The target is a bacterial DUF7336 domain-containing protein, or possibly one domain of it, with this sequence: MNKVYTLSHKHTFEDEHIDEKLIGVFSSKDEALNELENYKKLEGFRDYLGGFYIQECVIDKIDNSVLNELIKTLQSDLLA

The binder is an antibody Fv that starts as: VH: QVQLVQSGAELKKPGSSVKVSCKASGYTFTDDYMNWVKQAPGQGLEWIGRIYPYDDGTHYNQDFKDKATLTVDKSTNTAYMELSSLRSEDTAVYYCAREDNLFPRDWGQGTLVTVSS VL: DIQMTQSPSTLSASVGDRVTITCKASENVNTILSWYQQKPGKAPKLLIYGADSLQTGVPSRFSGSGSGTDFTLTISSLQPDDFATYYCGQGLSLTPTFGQGTKVEVK

Structure prediction before any mutation:
């Protein structure tokens, strides 16, 4: 079963708006951690380490929550 | 490979200060945070702080912000930790450790600091 | 600060036993959790990083599992070299913290 790992960073600002970035998709957790190593040193990230998260995703298997977010995003883009 | 070589054991009187060194080799010194960790006799590990040698940026454990000062000398690839106003509870082994993937990964051999009258 | 609580504090075991040590975090640390082995008079040695990734040179009888707040280190068949103290540590917050340690000793 093929798996991929996403690395993301979520930052909640003082006015409570949220900036969430997908940093990359990797074939292994080690590759995701290695890229996290590079990002944790950058301004904008180095003082907000708690925003990093890694998520395992299985290729060719749809998680309903992931699918629902994709549909919502695509519908928004098409209507815009 | 990565080596962290720390300065030797220190015997200090209360009220004095000590500066422990950690000379790094086997990697680019400015690429990674250097961490410092305390282990009192028979006790667990307590994180003191870390310094990013590229720009001297630091993070300190609140419990150590008035005790420890972290510096680096990039020309000698050496990190330093200075402990001030030494007291008996500062008696411990102090480790430097190179951070990799948000984890202290490569550790120095430790420096025993003993504080006694 | 994120508190890390290990269980048990001391564990008596024999060579060949399956050993399980747990670590609970007071807040979500995702997978940014490490396991260290320490023998008397020696520096800690990294065993597991990223909750379940085996450090190079560490025997495959060591494994890690978990994410979020509940983590486990397992030694599948305890060897004489494995009698030591084990620590978990989280690196996600700006103040990394360690568990209090688990001493694995001869039964």
């Amino acid at each position: 079963m093929n798996k991929v790992y996403t690395l993301s960073h979520k930052h909640t600002f003082e006015d409570e708006h949220i900036d969430e970035k997908l940093i990359g998709v990797f074939s292994s957790k080690d590759e995701a951690l290695n890229e996290l190593e590079n990002y944790k040193k950058l301004e904008g990230f180095r003082d907000y380490l708690g925003g990093f998260y890694i998520q395992e995703c299985v290729i060719d298997k749809i998680d309903n929550s992931v699918l629902n977010e994709l549909i919502k995003t695509l519908q928004s883009d098409l209507l815009a | 490979q990565v080596q962290l070589v720390q300065s030797g054991a220190e015997l200090k009187k209360p009220g004095s200060s000590v500066k422990v060194s950690c000379k790094a080799s086997g990697y680019t010194f400015t690429d990674d945070y250097m961490n410092w960790v305390k282990q009192a006799p028979g006790q667990g590990l307590e994180w003191i702080g870390r310094i990013y040698p590229y720009d001297d940026g630091t993070h300190y454990n609140q419990d150590f912000k008035d005790k420890a000062t972290l510096t680096v000398d990039k020309s000698t690839n050496t990190a330093y930790m200075e402990l001030s106003s030494l007291r008996s509870e500062d008696t411990a082994v102090y480790y430097c450790a190179r951070e990799d993937n948000l984890f202290p990964r490569d550790w120095g051999q430790g420096t025993l600091v003993t504080v006694s009258s | 600060d994120i508190q890390m609580t290990q269980s048990p504090s001391t564990l008596s075991a024999s060579v060949g036993d399956r050993v399980t040590i747990t670590c609970k975090a007071s807040e979500n640390v995702n997978t940014i959790l490490s396991w260290y082995q320490q023998k008397p008079g020696k520096a800690p040695k990294l065993l597991i990083y990223g909750a379940d990734s085996l450090q190079t040179g560490v025997p495959s009888r060591f494994s890690g599992s978990g994410s979020g707040t509940d983590f486990t280190l397992t030694i599948s068949s305890l060897q004489p070299d494995d009698f030591a103290t084990y620590y978990c540590g989280q690196g996600l917050s700006l103040t990394p913290t360690f568990g209090q340690g688990t001493k694995v000793e001869v039964k």

The target's site includes a helical stretch from K29 to K41, where charged residues surround the hydrophobic L33 and L36, a loop around R46 to L49, and a strand from F52 to I54. Numbering is sequential along each chain and follows no antibody scheme. All structures and outcomes here are computed predictions, and none is a laboratory measurement.

At the start, heavy-chain D32, D55 and E99 form salt bridges with target K41, R46 and K40, respectively, and light-chain D52 pairs with target K29. Each design modifies the incumbent, the best binder so far.

The first design changes D to H at heavy-chain position 100 and L to I at heavy-chain position 102. Compared with the starting binder, it shows a predicted gain in affinity. D100 sits near the like-charged target E37, whereas histidine makes no lasting contact, which plausibly relieves repulsion. L102 rests against target L36, K40 and L49; isoleucine keeps L36 and adds a backbone hydrogen bond to E37, while heavy-chain N101 loses its own. Heavy-chain Y33 gains a bond to the backbone of target K40, although heavy-chain R50 now brings a like charge near that lysine. Neither mutation can be credited alone, and both carry forward.

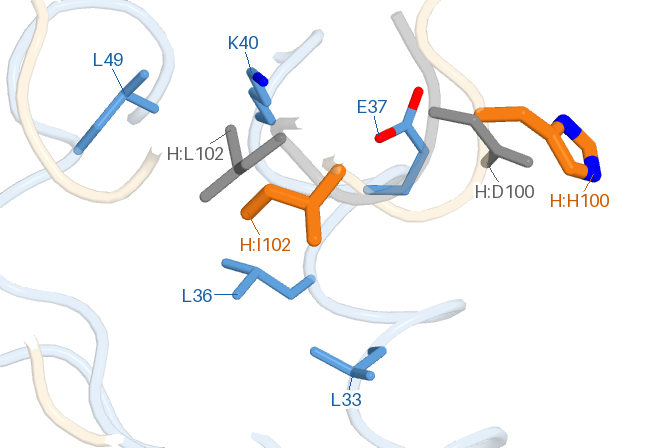
Heavy-chain D to H at 100 and L to I at 102 (old side chains gray, new orange), with target L33, L36, E37, K40 and L49 in blue. Each close-up shows one of several predicted models, with close polar atoms joined by dashes; some don't hold up in repeat predictions, and the text doesn't count them.

On the next prediction, I to R at light-chain position 32 would make binding weaker. Isoleucine only grazes target L33, L36 and I54, and the arginine variant cannot be placed reliably. A long, charged side chain probably suits these hydrophobic neighbours poorly. Isoleucine stays.

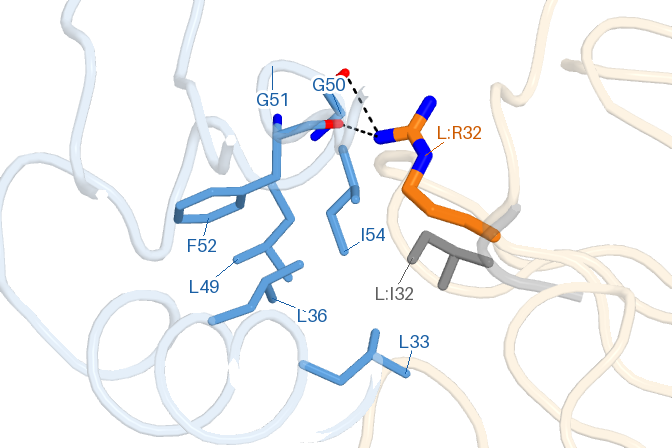
Light-chain I to R at 32, with target L33, L36 and I54.

After Y to H at light-chain position 49, predicted affinity is essentially unchanged. This framework tyrosine hydrogen bonds to target D30 and lies against D30 and L33. Histidine keeps only the hydrogen bond, suggesting that the extra packing adds little. The incumbent retains tyrosine.

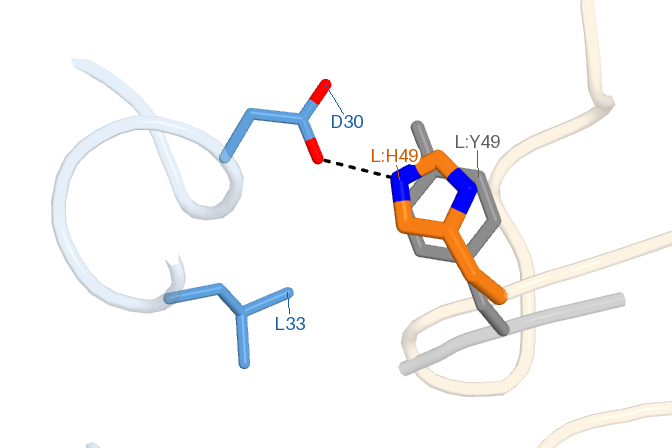
Light-chain Y to H at 49, with target D30 and L33.

Relative to the incumbent, D to T at heavy-chain position 55 is predicted to be detrimental to binding. Aspartate forms a salt bridge with target R46, which neutral threonine cannot reproduce. That is the likely cost, though the variant's geometry is uncertain, and aspartate remains.

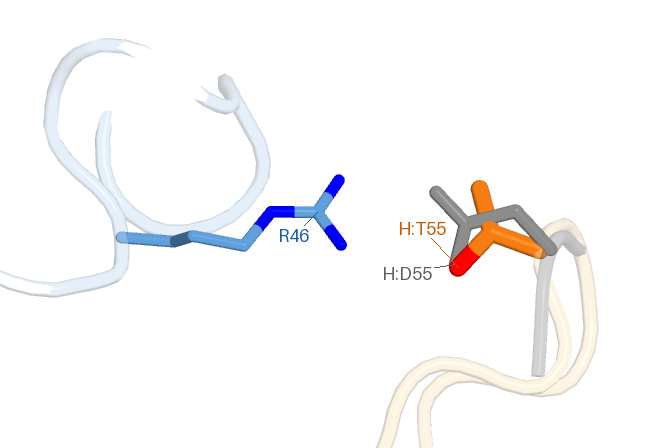
Heavy-chain D to T at 55, laid onto the earlier design's pose, with target R46.

The binder carrying D to P at heavy-chain position 55 shows a computed loss of affinity against the incumbent. It too lacks a dependable structure. Proline may constrain the loop, but the simplest explanation covering both replacements is the missing negative charge opposite target R46. The mutation is dropped.

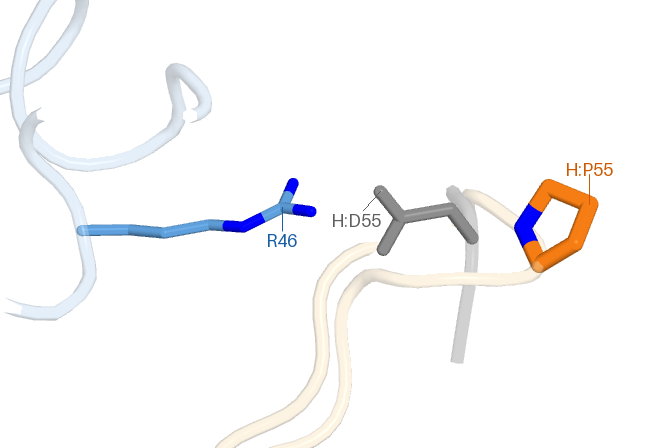
Heavy-chain D to P at 55, with target R46.

As modelled, F to Y at heavy-chain position 103 would make binding much weaker. Phenylalanine rests on target L33, and the variant yields no trustworthy contacts to compare. Tyrosine adds only a hydroxyl, so there may be little room at the ring's tip. Phenylalanine is kept.

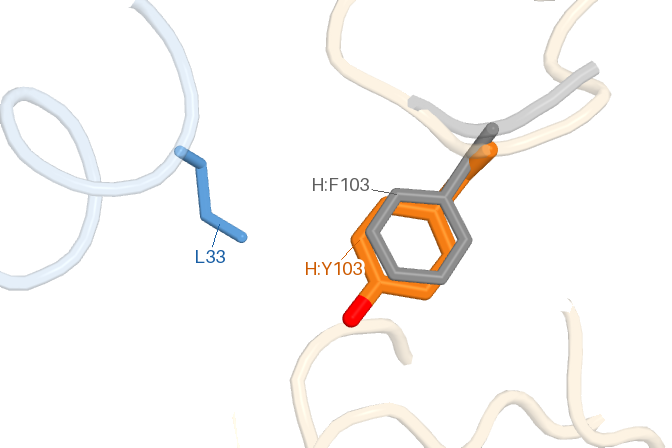
Heavy-chain F to Y at 103, with target L33.

After N to K at heavy-chain position 101, predicted affinity is improved. Asparagine lies against target N34. Lysine preserves that contact and reaches target D30 to form a salt bridge, so its length and positive charge seem well matched to this part of the helix. This design becomes the incumbent.

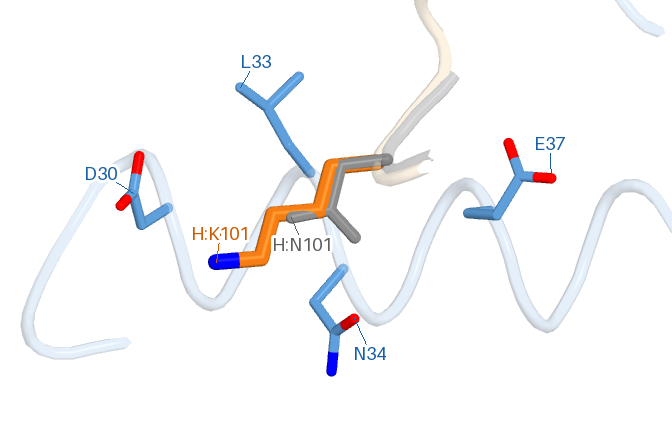
Heavy-chain N to K at 101, with target D30, L33, N34 and E37.

Combining Y to D at heavy-chain position 52 with K to N at heavy-chain position 101 is expected to be severely detrimental to binding. In the incumbent, tyrosine leans on target K41, while lysine engages target D30 and N34. The variant has no reliable placement. Reverting position 101 presumably surrenders the earlier gain, and losing the ring may add to the cost, but position 52 is never tested alone. Neither mutation is kept.

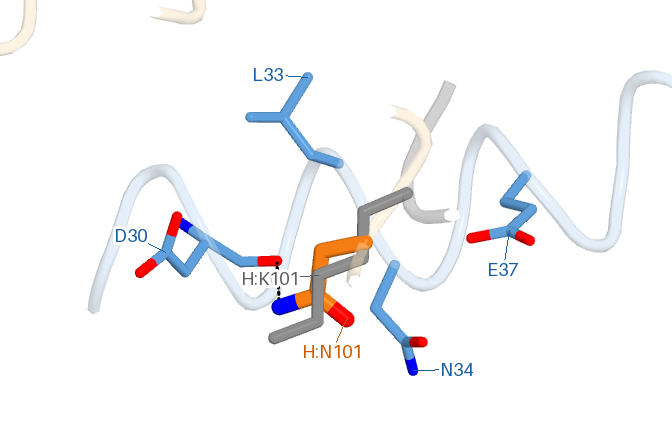
Heavy-chain K to N at 101, with target D30, L33, N34 and E37.

Compared with the incumbent, the binder carrying S to D at light-chain position 93 shows a predicted loss of affinity. Both residues merely brush target L49, so the local contacts do not explain it. Elsewhere, heavy-chain Y33 loses its bond to target K40 and heavy-chain E99 its packing against target E37. Backbone hydrogen bonds appear from heavy-chain K101 to target E37 and from light-chain L92 to target G50. Serine stays.

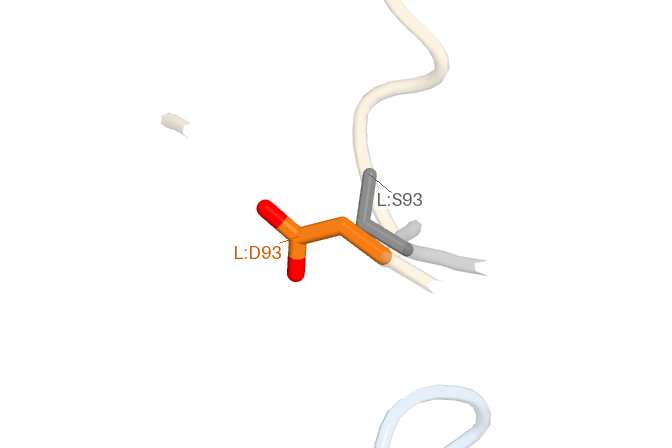
Light-chain S to D at 93, with no target residue near enough to draw.

By prediction, I to K at heavy-chain position 102 would make binding far weaker. Isoleucine nestles against target L36 and E37, with a backbone hydrogen bond to the latter. Lysine might seem a partner for that glutamate, but no convincing arrangement emerges. Burying a charge beside target L36 is probably too costly, and the incumbent stands.

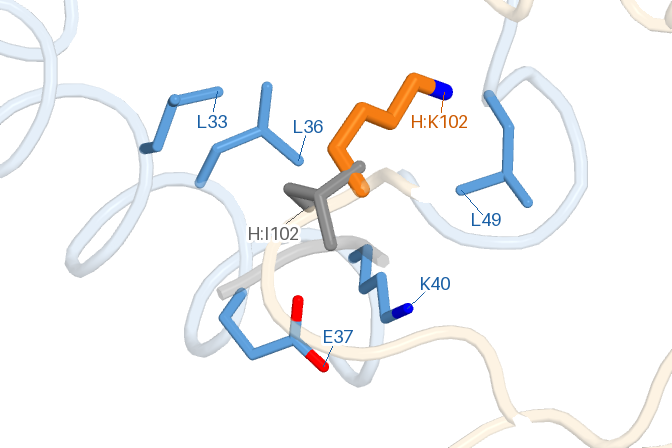
Heavy-chain I to K at 102, with target L33, L36, E37, K40 and L49.

After Y to N at light-chain position 49 together with L to W at light-chain position 92, computed affinity is reduced. Asparagine loses the hydrogen bond to target D30 and scarcely reaches target L33, which also loses contact with heavy-chain F103. Leucine lies against target G50 and F52; tryptophan keeps G50 but trades the F52 packing for a bond to its backbone. Since histidine at 49 keeps the D30 bond and is tolerated, that bond may matter, but the two mutations cannot be separated. Both are discarded.

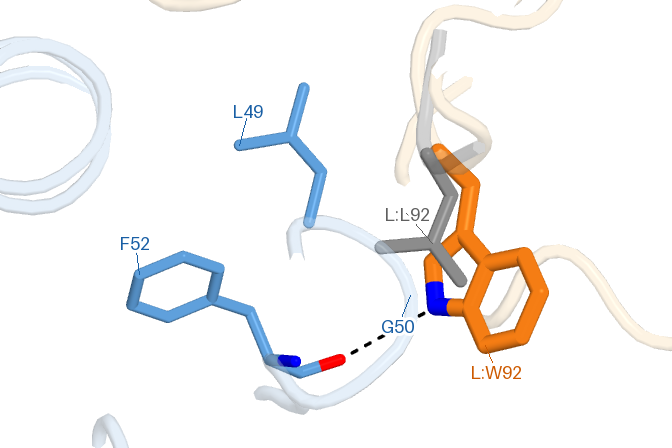
Light-chain L to W at 92, with target L49, G50 and F52.

Relative to the incumbent, G to Y at heavy-chain position 57 is predicted to benefit binding. Glycine hardly meets target R46. Tyrosine covers target R46 and D47, hydrogen bonding to D47 and to the backbone of R46, while heavy-chain H59 gives up its bonds to the same partners. Heavy-chain K101 also gains contact with target L33, and heavy-chain D32 no longer sits close to target E37. The ring plausibly fills unused space beside the loop, and it carries forward.

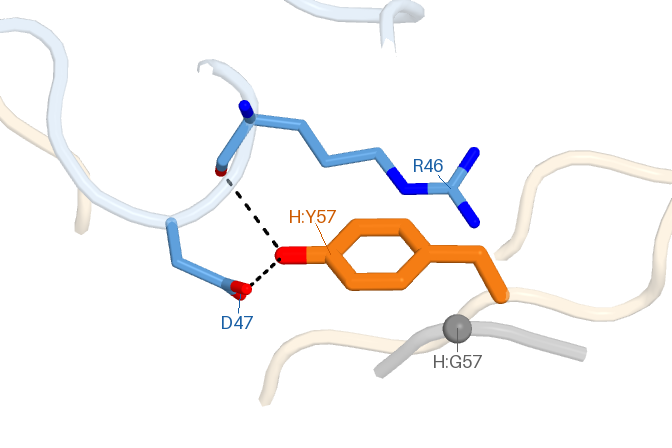
Heavy-chain G to Y at 57, with target R46 and D47.

The binder carrying F to Q at heavy-chain position 103 shows about the same predicted affinity as the incumbent. Glutamine gives up the contact with target L33 and finds no steady replacement. Heavy-chain K101 and I102 lose packing against target L33 and E37, respectively, while heavy-chain E99 and I102 gain it against target K40. The ring thus appears dispensable, which suggests that tyrosine's problem is bulk. The incumbent keeps phenylalanine.

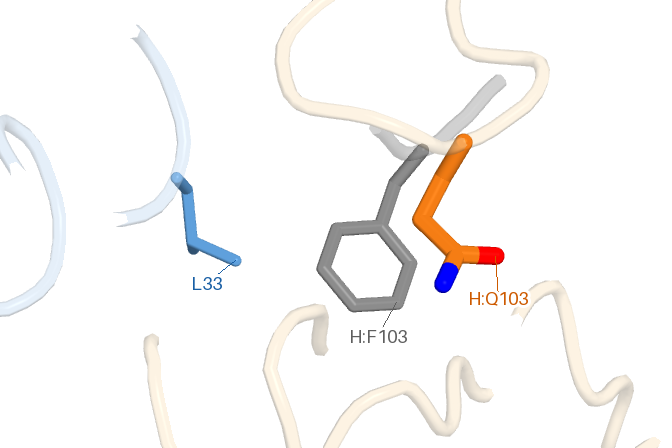
Heavy-chain F to Q at 103, with target L33.

On this prediction, L to Y at light-chain position 94 would make binding weaker. Leucine touches target D47 and L49, whereas tyrosine keeps only D47. Heavy-chain R50 and K101 also lose some packing. The smaller, branched side chain seems to fit this loop better, and it is retained.

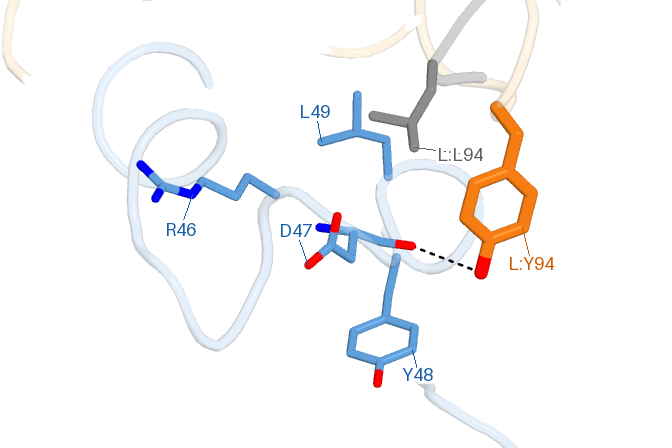
Light-chain L to Y at 94, with target R46, D47, Y48 and L49.

After T to I at light-chain position 31, predicted affinity is improved. Threonine only skims target I54, while isoleucine settles against both I54 and target K29. The larger nonpolar side chain probably complements I54 and the hydrocarbon stem of the lysine. The mutation is adopted.

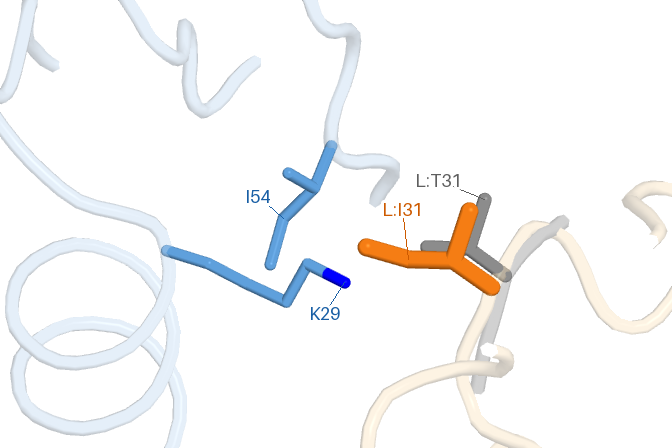
Light-chain T to I at 31, with target K29 and I54.

The best design overall therefore carries heavy-chain Y57, H100, K101 and I102 with light-chain I31. It is predicted to be far better than the start, although its modelled interface is only moderately confident.

Its sequence is: VH: QVQLVQSGAELKKPGSSVKVSCKASGYTFTDDYMNWVKQAPGQGLEWIGRIYPYDDYTHYNQDFKDKATLTVDKSTNTAYMELSSLRSEDTAVYYCAREHKIFPRDWGQGTLVTVSS VL: DIQMTQSPSTLSASVGDRVTITCKASENVNIILSWYQQKPGKAPKLLIYGADSLQTGVPSRFSGSGSGTDFTLTISSLQPDDFATYYCGQGLSLTPTFGQGTKVEVK

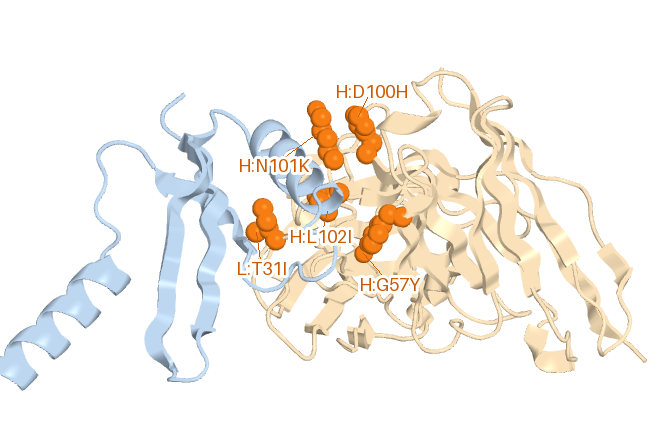
The whole final complex, with the target pale blue, the binder pale orange and side chains that differ from the start as orange spheres.

The predictions favor a binder that matches this target's charges while covering its hydrophobic patches. Heavy-chain 55 wants an acid opposite target R46, and the untested salt bridges from heavy-chain E99 and light-chain D52 persist. Heavy-chain 101 favors lysine near target D30, although the final model shows packing there without the salt bridge. Heavy-chain H100 and I102 are favored as a pair, removing an acid near target E37 and keeping a nonpolar side chain on target L36.

Around these, the predictions favor tyrosine at heavy-chain 57 against the target loop, isoleucine at light-chain 31 against the strand, leucine at light-chain 94, and probably a ring that can hydrogen bond at light-chain 49. They argue against positive charge at heavy-chain 102 or light-chain 32, aspartate at light-chain 93, and tyrosine at heavy-chain 103 or light-chain 94.